User: The target is a WG repeat protein from Capnocytophaga, possibly just one domain of it. What is the site like?

Target sequence: MKWNYLWIFLYCFVCEVQGQNNWYSNYNYIESFNEGVAIVRKNNKCAVVDFKGKEIIPLEYDEIKRIDRIFFKVRKNSRYGLFDKEGKLLIDVNYEDVGIFVDGLATVKRNGKYGMINESKNNVVPFQYDYIDKLSEGLILFKKNYKYGYLNKKGKEIIPPIYDRATPFKLRCAIVTINNCEFKIEKKGW

Starting minibinder, 63 residues: DNEMKQMILKFLEDEMSVLQRIFSKLAKLHKKDPGSKAIISAIHMTIDMMEAVDKEYKKVEAQ

Backbone model:
Amino acid sequence: MKWNYLWIFLYCFVCEVQGQNNWYSNYNYIESFNEGVAIVRKNNKCAVVDFKGKEIIPLEYDEIKRIDRIFFKVRKNSRYGLFDKEGKLLIDVNYEDVGIFVDGLATVKRNGKYGMINESKNNVVPFQYDYIDKLSEGLILFKKNYKYGYLNKKGKEIIPPIYDRATPFKLRCAIVTINNCEFKIEKKGW
Amino acid sequence: DNEMKQMILKFLEDEMSVLQRIFSKLAKLHKKDPGSKAIISAIHMTIDMMEAVDKEYKKVEAQ
Repeated sequence: MKWNYLWIFLYCFVCEVQGQNNWYSNYNYIESFNEGVAIVRKNNKCAVVDFKGKEIIPLEYDEIKRIDRIFFKVRKNSRYGLFDKEGKLLIDVNYEDVGIFVDGLATVKRNGKYGMINESKNNVVPFQYDYIDKLSEGLILFKKNYKYGYLNKKGKEIIPPIYDRATPFKLRCAIVTINNCEFKIEKKGW
Repeated sequence: DNEMKQMILKFLEDEMSVLQRIFSKLAKLHKKDPGSKAIISAIHMTIDMMEAVDKEYKKVEAQ
């Protein structure tokens, strides 16, 4: 504890000797740094900067939210996209909603329906679902026409939408409901 | 030793936490007195220390 304050004071002296880059004065607000980057704001726009003030994600977005320390969900003109912490655009900024990548798949929303894309930005699950959950134990819970079913990673409906309620598979099992009757189902060789 | 590695990583996390709190306080002070050279220098120092801690964390983590 005490030596931490000593380092701060010693560093102040060194900083004045080595010159200064006052990039932080360019922004109205700077969030805390995490994983070497911080969200910054200027004039109702957001960016992401590194410790040197380099804009890893440019000052263009109406909103930026950090997810799981390594993803940045961005919004511009009521459309969403996804960046990584190195500034690589993972999901183009043209969806009504986006999730993060889980085992190579991300949920995206377009024209009021959910689908899924892979890391190559190819559409794996077509945009026809009312809801799609995250990948869980190789299966993806979905809702279509008020019923729940399960997709595989390739977008095939392994279990058609027949359940009134359903949970993701956990510990090889899921809880499902048909006509107010609750059942536990086990993951088979799917 | 993996126990030594985890102890070092915990120490660096605690250091980063302290530095982030100091940065937050300095950012507030800077808004109230934007021309203060002392506050600007302290912010600069705190950011460079956070960078140094982050670099050391990543080095230890990769071992």

Advisor: The site is mostly loops, with some helix and strand, and mixes aromatic, polar and charged side chains. The starting binder has no reliably predicted position on it. All structures and binding effects here are computed estimates, untested by experiment.

User: Does M45L/D54Y make the binder bind better?

Advisor: Yes, predicted binding goes up, and this becomes the working design. Both substitutions lie in helix 2. The binder now settles into place, with Tyr54 against target Glu35, Gly36 and Phe51, while Leu45 makes no consistent contact. The tyrosine ring is a plausible contributor, though this round does not separate the two.

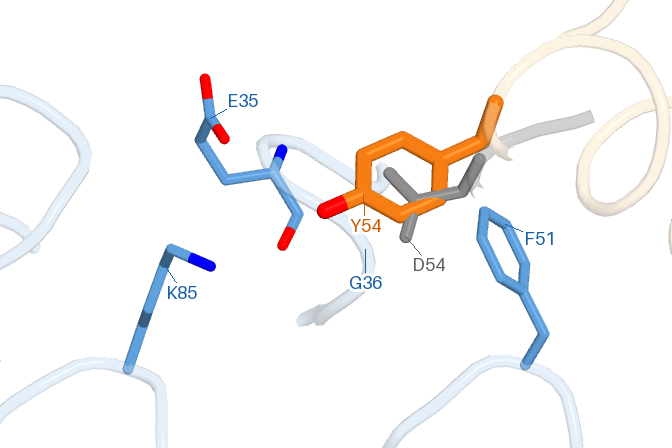
D54Y beside target Glu35, Gly36, Phe51 and Lys85, with the old side chain gray, the new one orange and target residues blue. These views use one predicted model apiece and draw its polar contacts as dashes; only those that persist from model to model count as bonds in the text.

User: Does Q20F/I43F gain or lose affinity compared with the working design?

Advisor: It loses a great deal of predicted affinity. In the working design, Gln20 in helix 1 hydrogen-bonds to the backbone of target Phe33, and Ile43 in helix 2 rests on target Tyr24. The variant has no dependable placement. Phenylalanine's side chain cannot make that hydrogen bond, and either ring might crowd the interface.

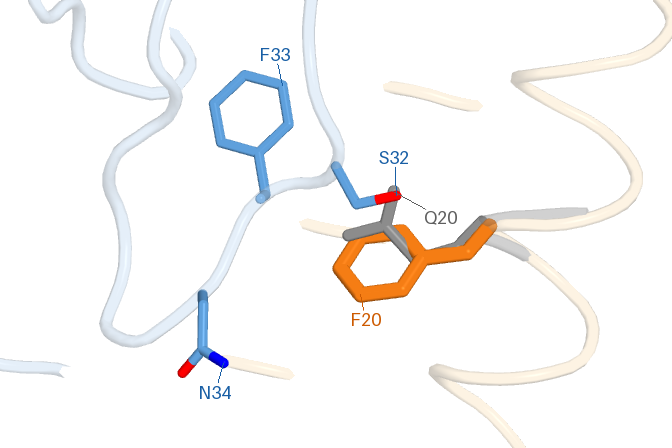
Q20F overlaid on the earlier pose, near target Ser32, Phe33 and Asn34.

User: Should I expect I47K to leave binding intact, or change it?

Advisor: Expect a large change for the worse. Binder Ile47, in helix 2, sits against target Trp23 and Phe51, and with lysine no clear binding mode emerges. Burying a charge between those aromatic rings is probably costly.

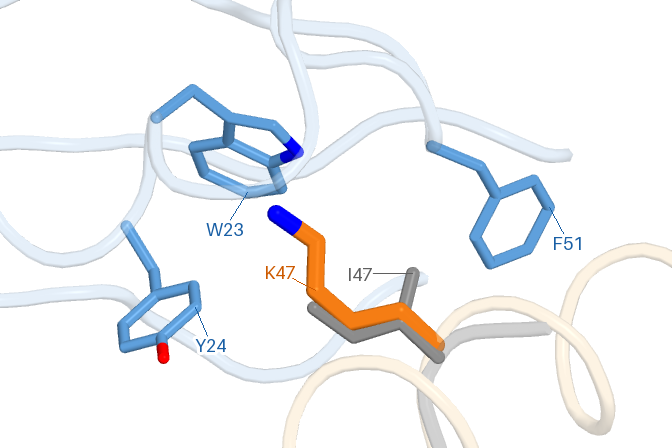
I47K overlaid on the earlier pose, near target Trp23, Tyr24 and Phe51.

User: Is I43Y/Y54D a favorable change?

Advisor: No, it is predicted to be strongly unfavorable. It enlarges the side chain facing target Tyr24 and removes the ring lying on target Glu35, Gly36 and Phe51. The binder's placement becomes uncertain, and either substitution could be responsible.

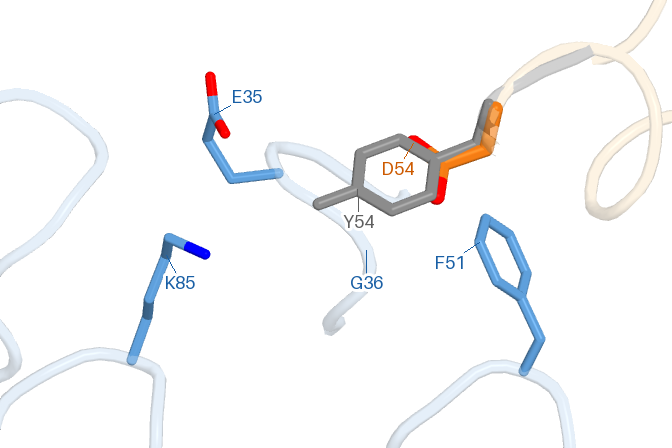
Y54D overlaid on the earlier pose, near target Glu35, Gly36, Phe51 and Lys85.

User: Can I use Y54L without losing binding?

Advisor: No, predicted binding drops. Leucine replaces the ring on target Glu35, Gly36 and Phe51, and the binder no longer docks convincingly. This suggests that hydrophobicity alone is insufficient, and that tyrosine's flat shape, reach or hydroxyl matters.

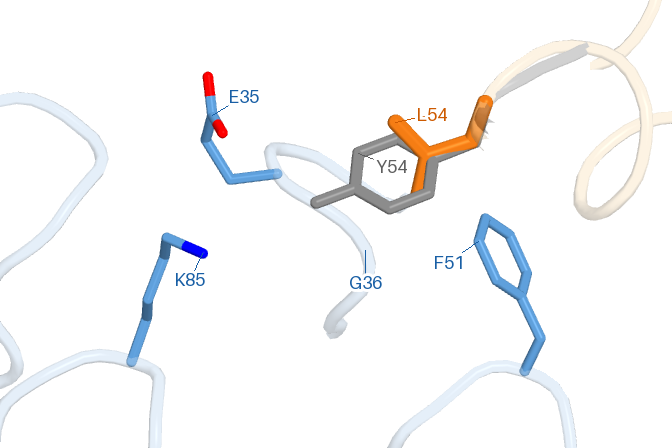
Y54L overlaid on the earlier pose, near target Glu35, Gly36, Phe51 and Lys85.

User: Does F23V/E51N improve binding?

Advisor: No, modeled binding is far worse, with no settled arrangement. In the working design, Phe23 in helix 1 touches target Ile30, while Glu51 in helix 2 lies against target Phe51 and forms a salt bridge with Lys52. Both replacements are shorter, and asparagine is uncharged, so lost packing or lost charge pairing could explain it.

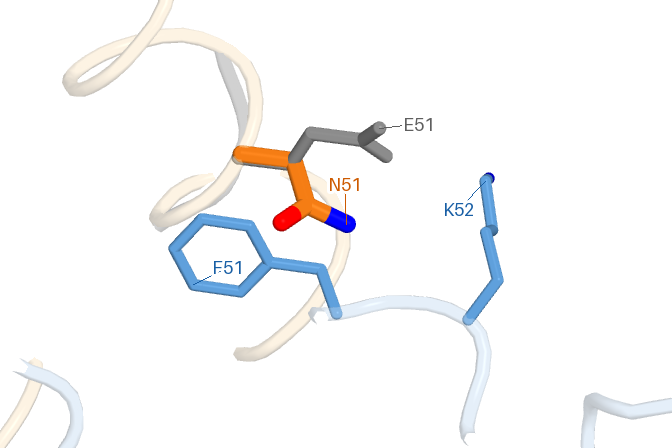
E51N overlaid on the earlier pose, near target Phe51 and Lys52.

User: Does I40L/E51T gain or lose affinity?

Advisor: It loses predicted affinity sharply and cannot be placed reliably. Binder Ile40, in helix 2, leans on target Tyr24, where leucine's different branching may fit poorly. Threonine also cannot preserve the salt bridge from binder Glu51 to target Lys52.

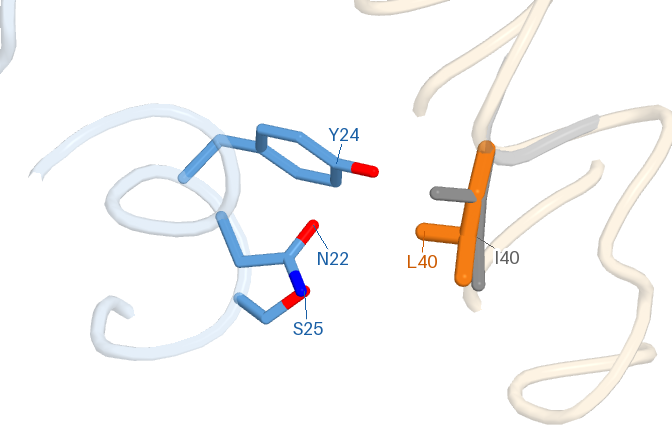
I40L overlaid on the earlier pose, near target Asn22, Tyr24 and Ser25.

User: Would I43Q/D48E leave binding intact, or change it?

Advisor: It should leave predicted binding intact, and the working design stays as it is. The binder shifts, but Gln43 rests on target Tyr24 as isoleucine does, suggesting that this contact accepts a polar side chain. At binder position 48, also in helix 2, neither acid engages the target consistently.

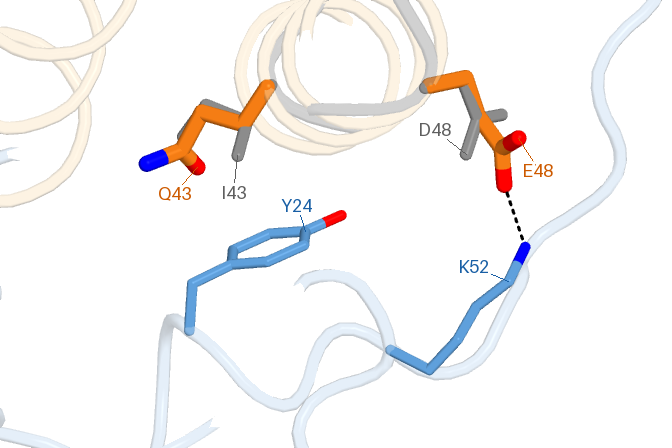
I43Q/D48E near target Tyr24 and Lys52, with the old binder overlaid on the new pose.

User: Is H44Q favorable for binding?

Advisor: Yes, the prediction is favorable, and it joins the working design. Binder His44, in helix 2, contacts target Asn21 and Tyr24 and hydrogen-bonds to the Asn21 backbone. With Gln44 the binder moves, and the new side chain only grazes target Asn21, Asn22 and Trp23. These contacts do not explain the gain.

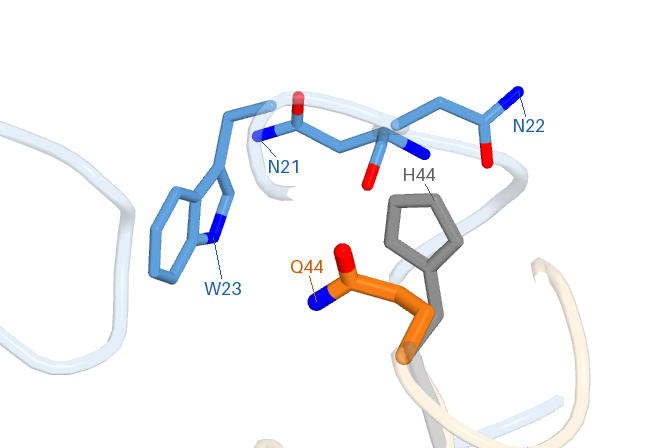
H44Q near target Asn21, Asn22 and Trp23, with the old binder overlaid on the new pose.

User: Can I make F23I/E51Q without sacrificing binding?

Advisor: No, binding is expected to fall steeply, leaving the docking uncertain. Binder Phe23 now contacts target Tyr24 and Ile30, which isoleucine may not span. Glutamine keeps roughly the size of binder Glu51 but lacks the charge that pairs with target Lys52. Either loss could matter.

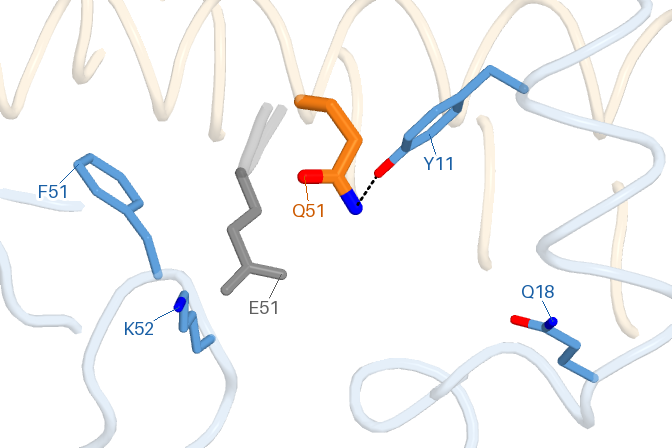
E51Q with target Tyr11, Gln18, Phe51 and Lys52.

User: Does V18F/D48H strengthen binding?

Advisor: No, computed binding is much weaker, and no trustworthy pose remains. In the working design, Val18 in helix 1 has no lasting target contact, and Asp48 only brushes target Gln18. Such sparse contacts leave the loss unexplained.

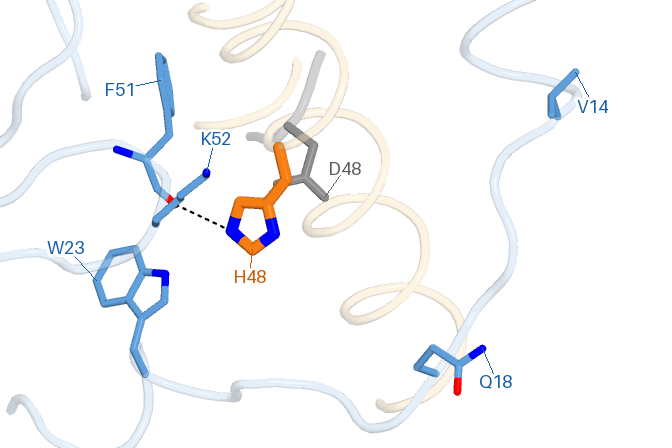
D48H with target Val14, Gln18, Trp23, Phe51 and Lys52.

User: Does H30N gain or lose affinity?

Advisor: It loses heavily in predicted affinity. Binder His30, in helix 1, lies against target Tyr24, whereas the asparagine variant finds no definite position. The ring's packing may help hold this particular arrangement together.

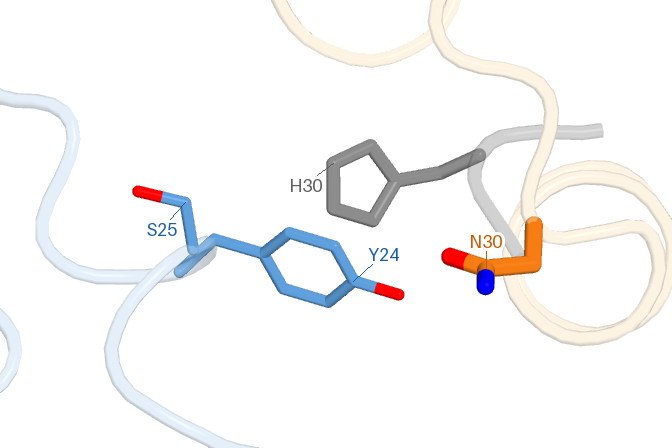
H30N overlaid on the earlier pose, near target Tyr24 and Ser25.

User: Should I expect Q20N/Q44D to preserve binding, or change it?

Advisor: Expect a large change for the better, and both substitutions enter the working design. Binder Asn20 keeps the hydrogen bond to the target Phe33 backbone and adds packing against Ser32 and Phe33. Binder Asp44 replaces glancing contacts with packing on target Gly19 and Gln20, plus hydrogen bonds to the target's Gln20 backbone and Tyr24.

The binder also shifts. Its Phe23 reaches target Phe33, its His30 hydrogen-bonds to target Ser25, and its Ile47 meets target Gln20. Its Ile40 and Glu51 lose packing against target Asn22 and Lys52, respectively. Shorter polar side chains may permit a closer fit, but neither substitution can be credited alone.

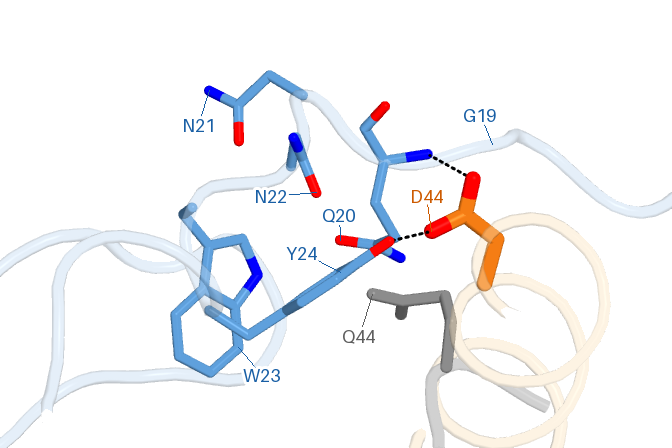
Q44D beside the target stretch from Gly19 to Tyr24.

User: Is H30N/A52V a favorable change?

Advisor: It is predicted to be neutral, so it is not carried forward. Binder Asn30 keeps the hydrogen bond to target Ser25 but loses histidine's packing on Tyr24 and Ser25. In helix 2, Val52 reaches target Tyr11 and Cys12, where alanine has no regular contact. Elsewhere, binder Glu15 meets target Tyr5, binder Ile40 gains a backbone hydrogen bond to target Tyr24, and binder Lys58 approaches the like-charged target Lys85. Given H30N's earlier cost, either valine compensates or the newer pose depends less on histidine.

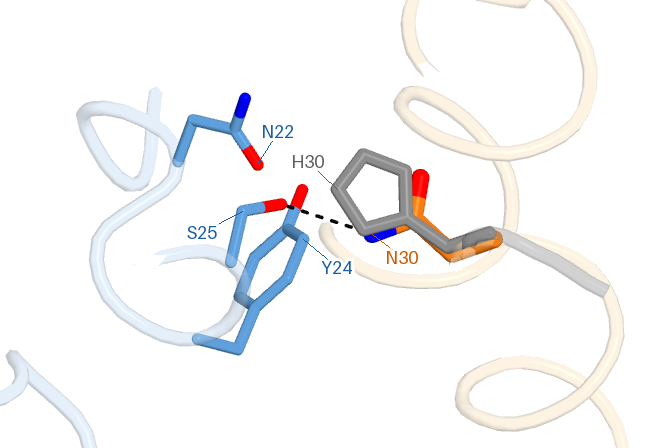
H30N with target Asn22, Tyr24 and Ser25.

User: Can I include L29M without losing binding?

Advisor: Yes, predicted binding holds steady, and the working design is unchanged. Neither side chain at this helix 1 position makes sustained target contact. Binder Ile40 gains a backbone hydrogen bond to target Tyr24, without evident benefit.

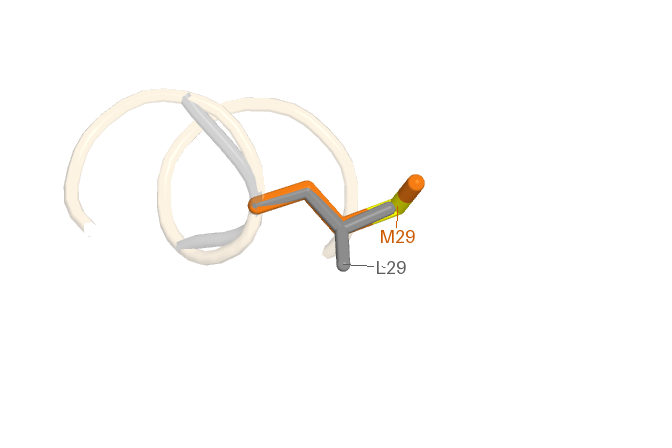
L29M, with the old binder overlaid on the new pose and no target residue close enough to draw.

User: Which design comes out best, and what does this target want?

Advisor: The best carries Q20N/H44D/M45L/D54Y relative to the start. It is predicted to bind far better, with a confidently modeled interface.

Final sequence: DNEMKQMILKFLEDEMSVLNRIFSKLAKLHKKDPGSKAIISAIDLTIDMMEAVYKEYKKVEAQ

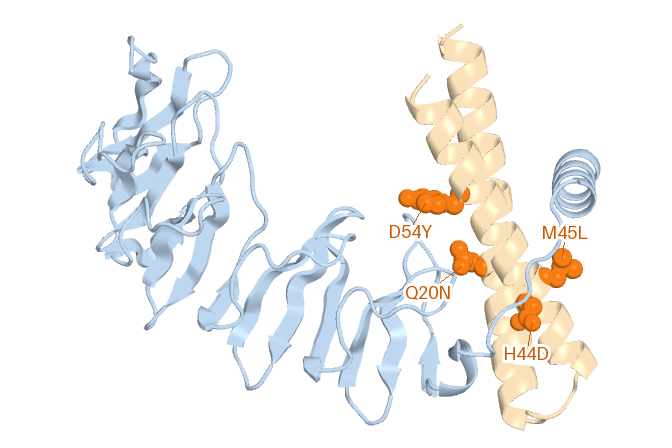
The final complex, with the target pale blue, the binder pale orange and the Q20N/H44D/M45L/D54Y side chains as orange spheres.

The predictions favor nonpolar packing over the target's aromatic patch: binder Ile47 on Trp23, Tyr24 and Phe51, binder Phe23 on Ile30 and Phe33, and binder Met50 on Phe33 and Phe51. They favor tyrosine at binder position 54, where it rests on target Phe51 and hydrogen-bonds to Lys85 and the Glu35 backbone.

Around that core, they favor the short hydrogen-bonding side chains of binder Asn20 and Asp44, taken together. The best model also has binder His30 bonding to target Ser25, binder Asp48 bonding to target Gln18 and Gln20, and salt bridges from binder Glu51 and Lys58 to target Lys52 and Glu35, respectively.

The clearest things to avoid in the binder are lysine at 47, leucine at 54 and, depending on context, asparagine at 30. Aromatic rings at 20 or 43, a smaller residue at 23 and an uncharged one at 51 also look risky, though each appears only alongside another substitution.